# Charge and Shape at an Antibody Interface: Ubiquinol Cytochrome c Reductase Subunit 6

The target is ubiquinol cytochrome c reductase subunit 6 from *Ectocarpus*.

Target sequence: MDDDEPVDPLTGIRATCGETTACSATMSEYKACVERVTSKGFGTCEPWFFDYISCVDKCAAPKIMKATK

Starting binder, an antibody Fv (VH and VL), with each chain numbered sequentially: VH: EVQLQQSGPELVKPGASVKMSCKASGYTFTDNVMHWNKQSHGKSLEWIGYILVLFGNTGYNHKFKGKATLTVDKSSSTAYMDVRTLTSEDSAVYYCGRTSPNSGPYWGQGTTLTVSS VL: DVLMTQTPLSLPVSLGDQASISCRSSQTLLHSNGNTYLEWYLQKPGQSPKLLIYKVSNRASGVPDRFSGSGSGTDFTLKISRVEAEDLGVYYCFQRLHTPYTFGGGTKLEIK

Predicted structure:
Amino acid sequence: MDDDEPVDPLTGIRATCGETTACSATMSEYKACVERVTSKGFGTCEPWFFDYISCVDKCAAPKIMKATK
Amino acid sequence: EVQLQQSGPELVKPGASVKMSCKASGYTFTDNVMHWNKQSHGKSLEWIGYILVLFGNTGYNHKFKGKATLTVDKSSSTAYMDVRTLTSEDSAVYYCGRTSPNSGPYWGQGTTLTVSS
Amino acid sequence: DVLMTQTPLSLPVSLGDQASISCRSSQTLLHSNGNTYLEWYLQKPGQSPKLLIYKVSNRASGVPDRFSGSGSGTDFTLKISRVEAEDLGVYYCFQRLHTPYTFGGGTKLEIK
């Protein structure tokens, strides 16, 4: 992430959280869902997308609190 | 505060296409799912489809596949729905609605589409 | 497509009454992950629908505790313990497990 004086730390924190082992696992399950739905021609991946987003949110919350103190 | 501001009413002729917009503010657009729903006058709601904004994956109701196309512009936090080959049966109010893991869906004010010859 | 059947279609009440609305789905809404993807919405006159309940019984933020949801599998109920004027409108159940996602036909809550 390019650093400029008024950089939003939320974006960087969330990107880092997405790369953790736990959230990478949820991302893998999401990608598996997309492949299944594409193959079948029907279905929804919304629950798996939200699993990933929730994982990132859980990881990011304490880091955001620390960064904004 | 979350806001979904939809484009204004449309009066169009059969056979045309329309592209309506839904501009989001007050939340992180990419961390959310955008849905589109149709409500014909005096009738129940129909789900058209969704777009998983971060990755761009879409899912459509089979009744609207080939009829509606969902896109997003992340830089302007705007979702779009293009409805093609319009007939009088497409006359309805169209709602965008966002869902997130931690809060319930929020709906826009609706866009009224009237298809008339 | 999963059929969502609401009863009654119209529910006349006096303010302060208890109201009960039923929703039945043609397929189970229980996911193998243990969640049941059933929601309730209220559409007040002239407004867009607003979420009341998600995953059967969880109230959305800002929804008064006089609203409660219950049920499992294919049979679901929304209850309002004491109806207020702001509760009037059309209630919809909605399933978000099977594509296409589908709404019930609506129940109009109105004054006697």

Every structure and binding effect described here was computed; nothing was measured in an experiment.

## 1. VL L97M

The starting binder was the first parent. Its VL L97, in CDR-L3, made only marginal contact with target T44. The swap put methionine there, another flexible hydrophobic side chain.

The mutant was predicted to bind the target as avidly as the parent, which was kept. M97 had no lasting contact with the target in the model. Probably little changed because the leucine had contributed little.

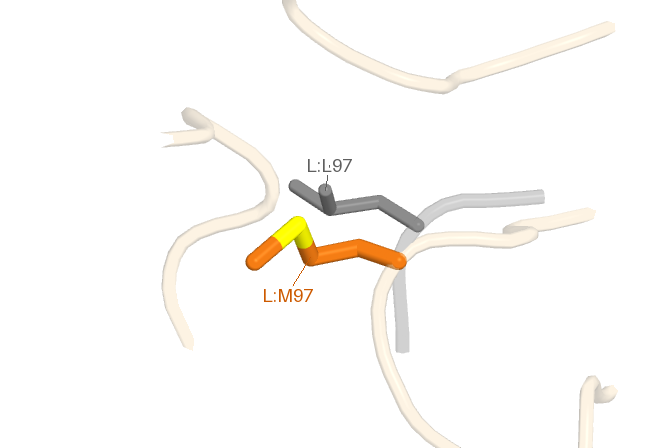
Close-up of VL L97M, with the old side chain in gray and the new one in orange; no target residue (these are shown in blue) is close enough to be drawn. These views use one predicted model apiece and draw its polar contacts as dashes; the text counts only contacts that most of the models share.

## 2. VH L54F + P101K

Two VH positions changed together. L54, in CDR-H2, packed against target F49, and P101, in CDR-H3, packed against target F50 and I53.

The predicted outcome for binding was no change, and the parent stayed in place. F54 still packed on F49. K101 kept F50, lost I53 and formed a salt bridge with target D57, as expected of opposite charges. The contacts don't explain why this brought no predicted gain, and the pair can't show whether one swap masked the other.

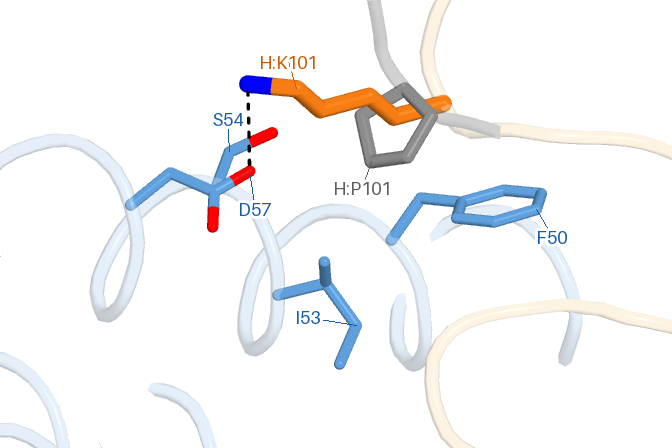
Close-up of VH P101K, with target F50, I53, S54 and D57.

## 3. VH S100P

VH S100 sat in CDR-H3, just grazing target F50. Proline replaced its small polar side chain with a rigid ring.

With S100P introduced, the predicted affinity held steady, and the parent was retained. P100 grazed F50 much as serine had. Elsewhere, VH N57 lost its packing on target V34, and VH T99 lost its hydrogen bond to target E46. The contacts don't explain why these losses carried no predicted cost.

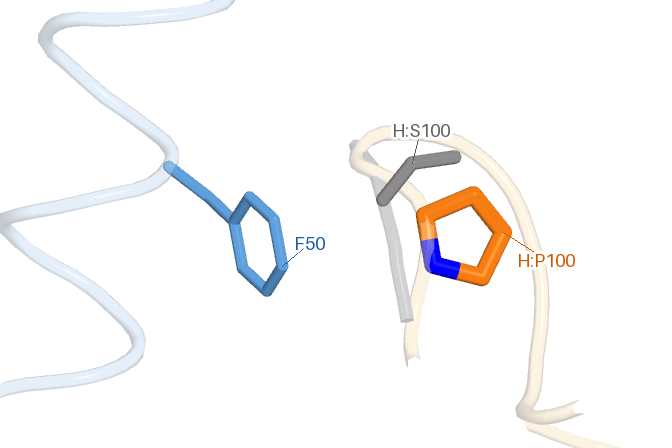
Close-up of VH S100P, with target F50.

## 4. VL L97F

This swap returned to VL L97 and its slight contact with target T44, this time installing a large aromatic ring.

L97F was expected to leave the binder equally potent, so the parent remained unchanged. Like methionine, phenylalanine found no steady partner on the target. The likely reason is also the same: this side chain had little contact to lose.

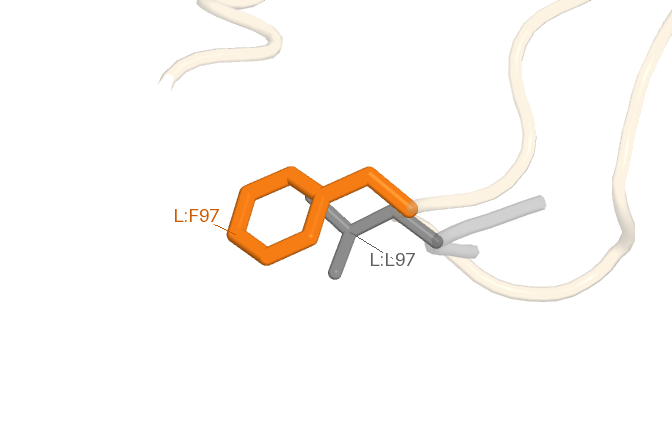
Close-up of VL L97F; no target residue is close enough to be drawn.

## 5. VH V33L + N57G

VH V33, in CDR-H1, packed against target E46, F49 and F50. VH N57, in CDR-H2, hydrogen-bonded to target Y30 and packed on V34. The double mutant enlarged the first side chain and removed the second.

Predicted affinity was marked down, and the parent was kept. The model placed neither new residue reliably. Glycine has no side chain with which to replace asparagine's contacts, which may account for some of the decline, but V33L's share can't be separated.

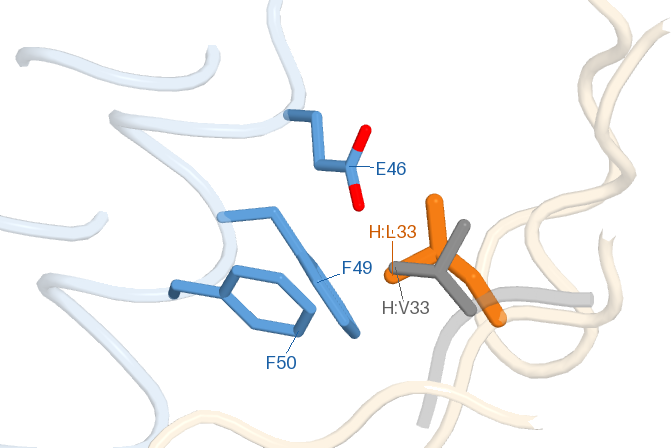
Close-up of VH V33L, with target E46, F49 and F50.

## 6. VH N57D

Here N57 changed alone. Aspartate is close to asparagine in size and shape but carries a negative charge. The asparagine's contacts were the hydrogen bond to target Y30 and the packing on V34.

The predicted effect was favorable for binding, and this mutant became the new parent. D57 kept both contacts, so they don't explain the gain. One possibility is the new charge, since the target has a lysine, K31, beside Y30, although no salt bridge to it was modelled at this stage.

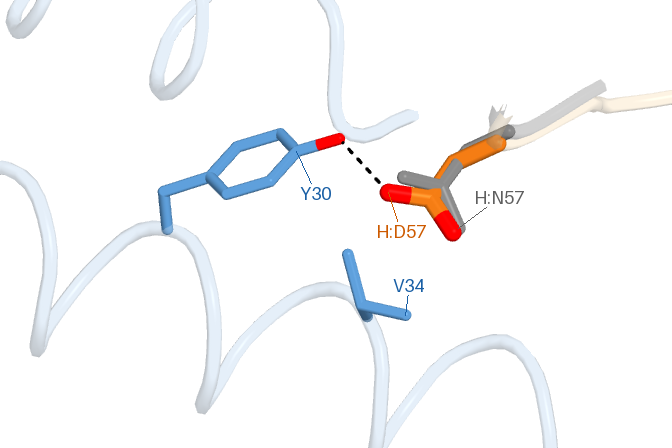
Close-up of VH N57D, with target Y30 and V34.

## 7. VH D31E

VH D31, in CDR-H1, formed a salt bridge with target R14 and packed on I53, while lying close to the like-charged target D57. Glutamate keeps the negative charge on a slightly longer side chain.

The mutant was predicted to bind as avidly as the parent, which carried on. E31 reproduced all three relationships, including the unfavorable closeness to D57. Keeping the charge was probably what mattered.

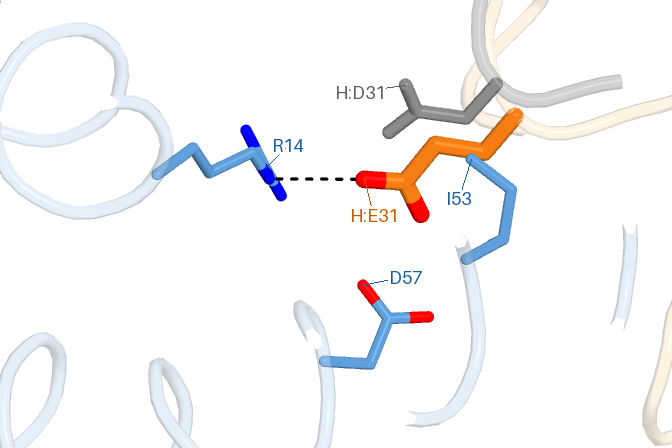
Close-up of VH D31E, with target R14, I53 and D57.

## 8. VH F55L + VL T99N

VH F55, in CDR-H2, packed among target M27, Y30, F49 and Y52. VL T99, in CDR-L3, packed on target G43 and T44, and its side chain hydrogen-bonded to the backbone of G43.

The predicted outcome was a decline, and the parent was kept. L55 held only Y30 and F49, while N99 merely brushed G43 and T44. VL H31 gained packing on target W48, but VH L52 lost C45 and VH D57 lost V34. Leucine's smaller, non-aromatic side chain may have filled the site less well, though the two swaps can't be separated.

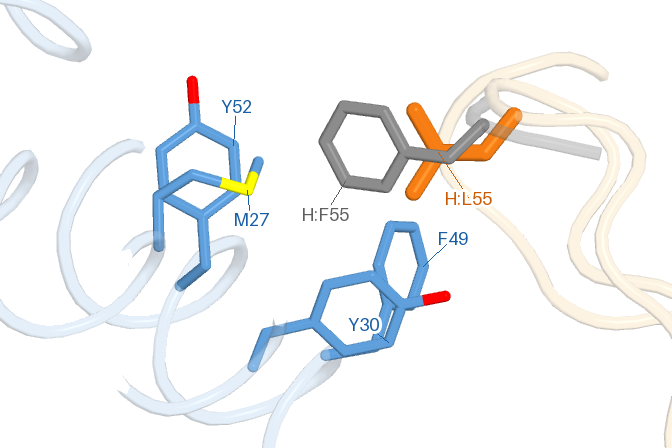
Close-up of VH F55L, with target M27, Y30, F49 and Y52.

## 9. VH F55H

F55 was then changed by itself. Histidine is also a ring, but a smaller and more polar one, facing the same four target residues: M27, Y30, F49 and Y52.

With F55H introduced, the predicted affinity fell, and the parent stood. H55 only skimmed M27 and Y30 and lost F49 and Y52. A polar ring is probably a poor match for this largely hydrophobic site.

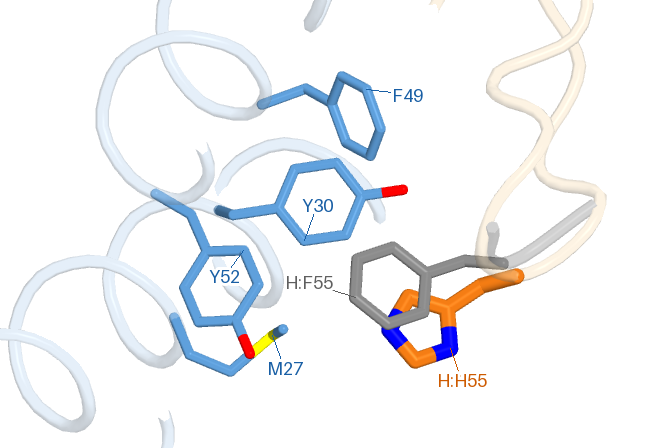
Close-up of VH F55H, with target M27, Y30, F49 and Y52.

## 10. VH L52R + VL Y101T

VH L52, in CDR-H2, packed on target Y30, C45 and F49. VL Y101, in CDR-L3, hydrogen-bonded to target T44 and E46 and packed on T44. The pair put a long, charged side chain at the first position and a small one at the second.

It was expected to make the binder far less potent, and the parent was retained. Neither new side chain could be placed with confidence. Arginine's charge seems ill suited to L52's mostly hydrophobic surroundings, but losing the tyrosine may also have contributed.

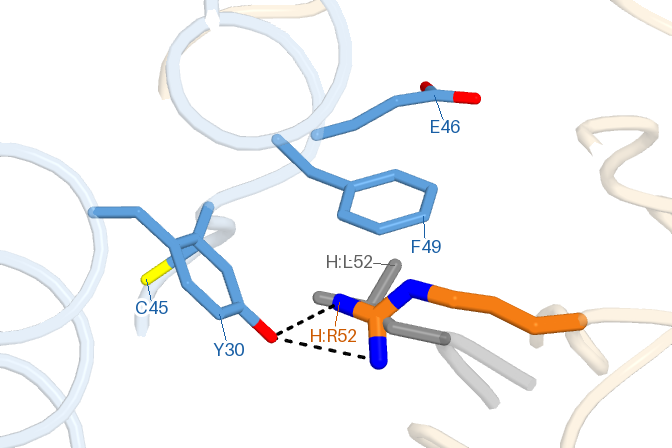
Close-up of VH L52R, with target Y30, C45, E46 and F49.

## 11. VH T99K + VL L97H

VH T99, in CDR-H3, hydrogen-bonded to target E46 and packed on F50. VL L97 still made its marginal contact with T44.

Predicted affinity was marked unchanged, leaving the parent in place. K99 kept F50 but lost the hydrogen bond, and H97 touched T44 as lightly as leucine had. The lost bond may have mattered little because other binder residues, including VL R96, also engaged E46.

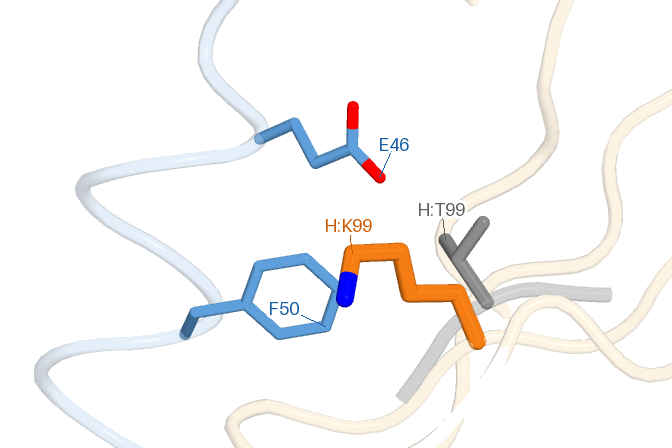
Close-up of VH T99K, with target E46 and F50.

## 12. VH P101K

This swap, seen earlier beside L54F, was now made alone in the parent carrying VH D57. P101 packed on target F50 and I53.

The predicted effect was favorable for binding, and the mutant became the new parent. K101 again kept F50, gave up I53 and formed a salt bridge with target D57. VH Y50 and L52 also gained packing on E46. Pairing opposite charges probably helped. Whether L54F or the different parent explains the earlier flat result remains open.

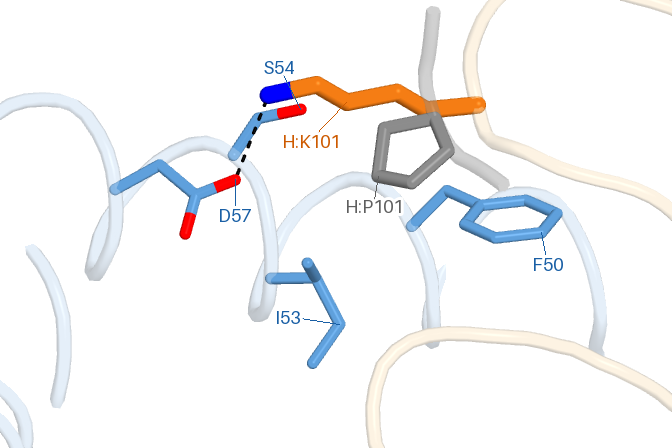
Close-up of VH P101K, with target F50, I53, S54 and D57.

## 13. VH L52R

L52R was now tested without a partner. In this parent, L52 packed on target Y30, C45, E46 and F49.

The mutant was predicted to bind far less avidly than the parent, which was kept. Once more, R52 had no dependable position in the model. With no second swap involved, the large predicted loss belonged to arginine, whose charge probably sat poorly among mainly hydrophobic neighbors, even with acidic E46 nearby.

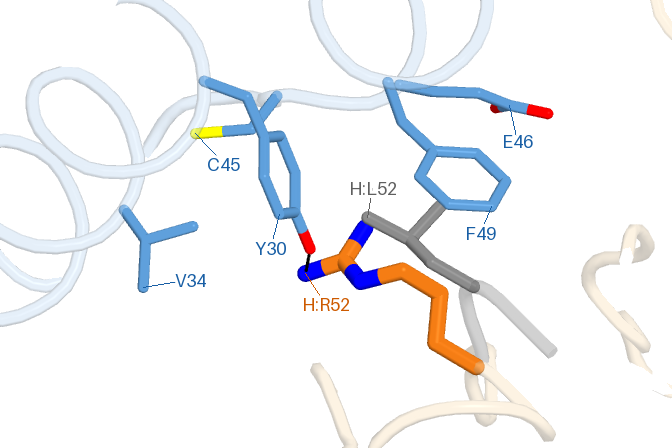
Close-up of VH L52R, with target Y30, V34, C45, E46 and F49.

## 14. VH N32R

VH N32, in CDR-H1, lightly touched target F49 and F50. Arginine is much larger and positively charged.

The predicted outcome was a large decline, and the parent remained. R32 only grazed F49. VH Y50 gained a hydrogen bond to target T44, but L52 lost its packing on E46, and K101 lost its salt bridge with target D57. A bulky charge beside two aromatic residues was probably a poor fit.

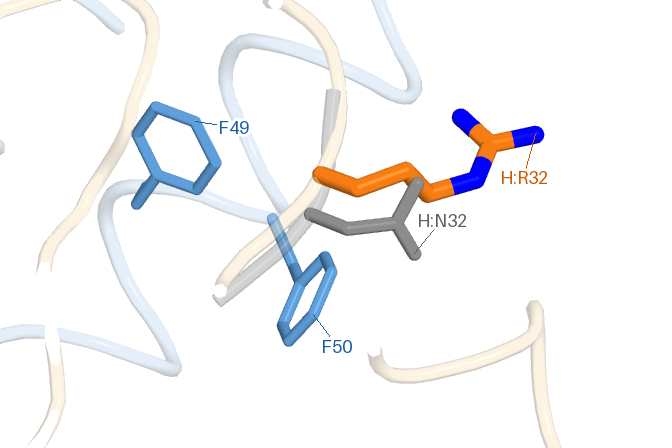
Close-up of VH N32R, with target F49 and F50.

## 15. VH Y50K + K101R

VH Y50, in CDR-H2, packed on target T44 and E46, and its side chain hydrogen-bonded to the backbone of C45. K101 packed on F50 and held its salt bridge with target D57. Both swaps installed positively charged side chains.

With the pair introduced, the predicted affinity fell sharply, and the parent was retained. K50 formed a salt bridge with E46. R101 packed on F50 and S54 and hydrogen-bonded to S54, but lost the D57 salt bridge. VH H35 lost its hydrogen bond to E46, and L52 lost C45 and E46. The new polar contacts apparently didn't repay these losses; the swaps' shares are unknown.

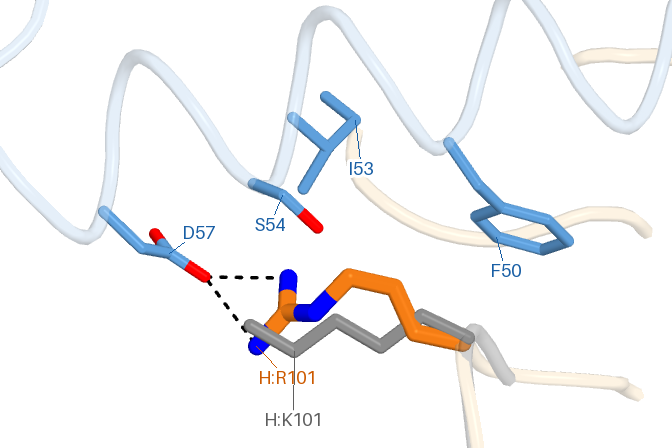
Close-up of VH K101R, with target F50, I53, S54 and D57.

## 16. VH F55Y + VL R96K

F55 still packed on target M27, Y30, F49 and Y52. VL R96, in CDR-L3, formed a salt bridge with target E46. Tyrosine adds a hydroxyl to the ring, while lysine keeps arginine's positive charge.

The pair was expected to render the binder far less potent, and the parent was kept. Y55 retained only M27, and K96 barely reached E46. VH T99 exchanged its E46 hydrogen bond for packing on F50. The added polar group may have suited the hydrophobic site poorly, but the lost salt bridge is an equally plausible cause.

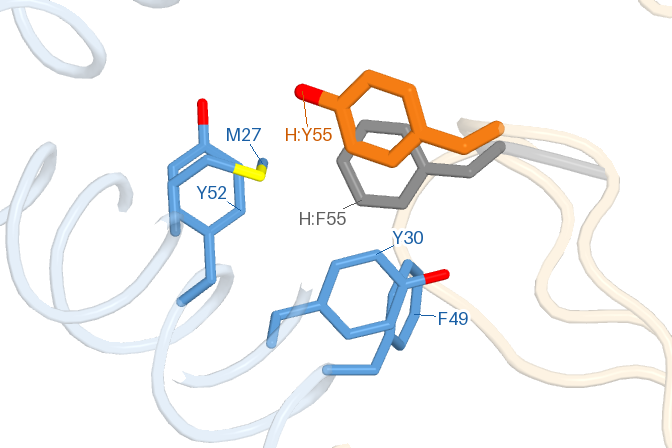
Close-up of VH F55Y, with target M27, Y30, F49 and Y52.

## 17. VH L52F + VL Y101R

L52 packed on target Y30, C45, E46 and F49. VL Y101 hydrogen-bonded to T44 and E46 and packed on T44. The double mutant placed an aromatic ring at the first position and a positive charge at the second.

Predicted affinity was marked up, and this mutant became the new parent. F52 kept all four contacts, and R101 formed a salt bridge with E46. VH T99 gained F50, VL Y37 gained T44 and VL L97 gained F42, whereas VH Y50 lost its contacts with T44, C45 and E46. The opposite charges at R101 and E46 may have helped, but the swaps were not tested apart.

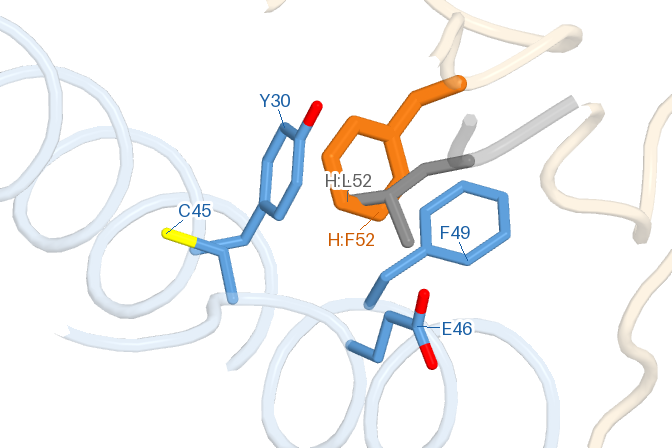
Close-up of VH L52F, with target Y30, C45, E46 and F49.

## The best design

The last mutant was the overall best. It carried VH L52F, N57D and P101K with VL Y101R, and was predicted to bind far better than the starting binder. Its modelled interface deserves only moderate confidence.

Final binder (VH and VL): VH: EVQLQQSGPELVKPGASVKMSCKASGYTFTDNVMHWNKQSHGKSLEWIGYIFVLFGDTGYNHKFKGKATLTVDKSSSTAYMDVRTLTSEDSAVYYCGRTSKNSGPYWGQGTTLTVSS VL: DVLMTQTPLSLPVSLGDQASISCRSSQTLLHSNGNTYLEWYLQKPGQSPKLLIYKVSNRASGVPDRFSGSGSGTDFTLKISRVEAEDLGVYYCFQRLHTPRTFGGGTKLEIK

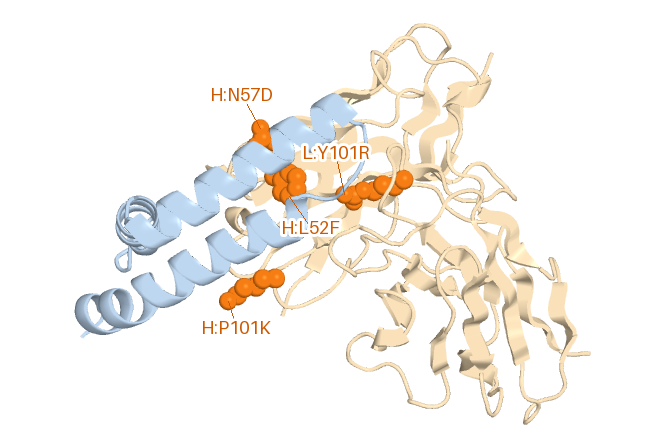
The whole final complex, with the target in pale blue, the binder in pale orange and the side chains that differ from the start as orange spheres.

## What this target wants from a binder

The predictions favor a hydrophobic center in CDR-H2. VH 52 suits leucine or phenylalanine, though phenylalanine was tested only alongside VL Y101R; arginine there should be avoided. VH 55 favors phenylalanine. Histidine alone lowered predicted affinity, and leucine and tyrosine appeared only in losing pairs.

Around that center, the predictions favor charges opposite to the target's. At VH 57, aspartate outperformed asparagine, and the final model paired it with target K31. VH 101 favors lysine facing target D57, while arginine there belonged to a losing pair. VH 31 accepts either acid opposite target R14. On VL, arginines at 96 and 101 both reach target E46, but neither position was tested alone.

Charge did not help everywhere: arginine at VH 32, beside target F49 and F50, is best avoided. VL 97 and VH 100 tolerated the swaps tried, so they look like less promising places to seek large gains.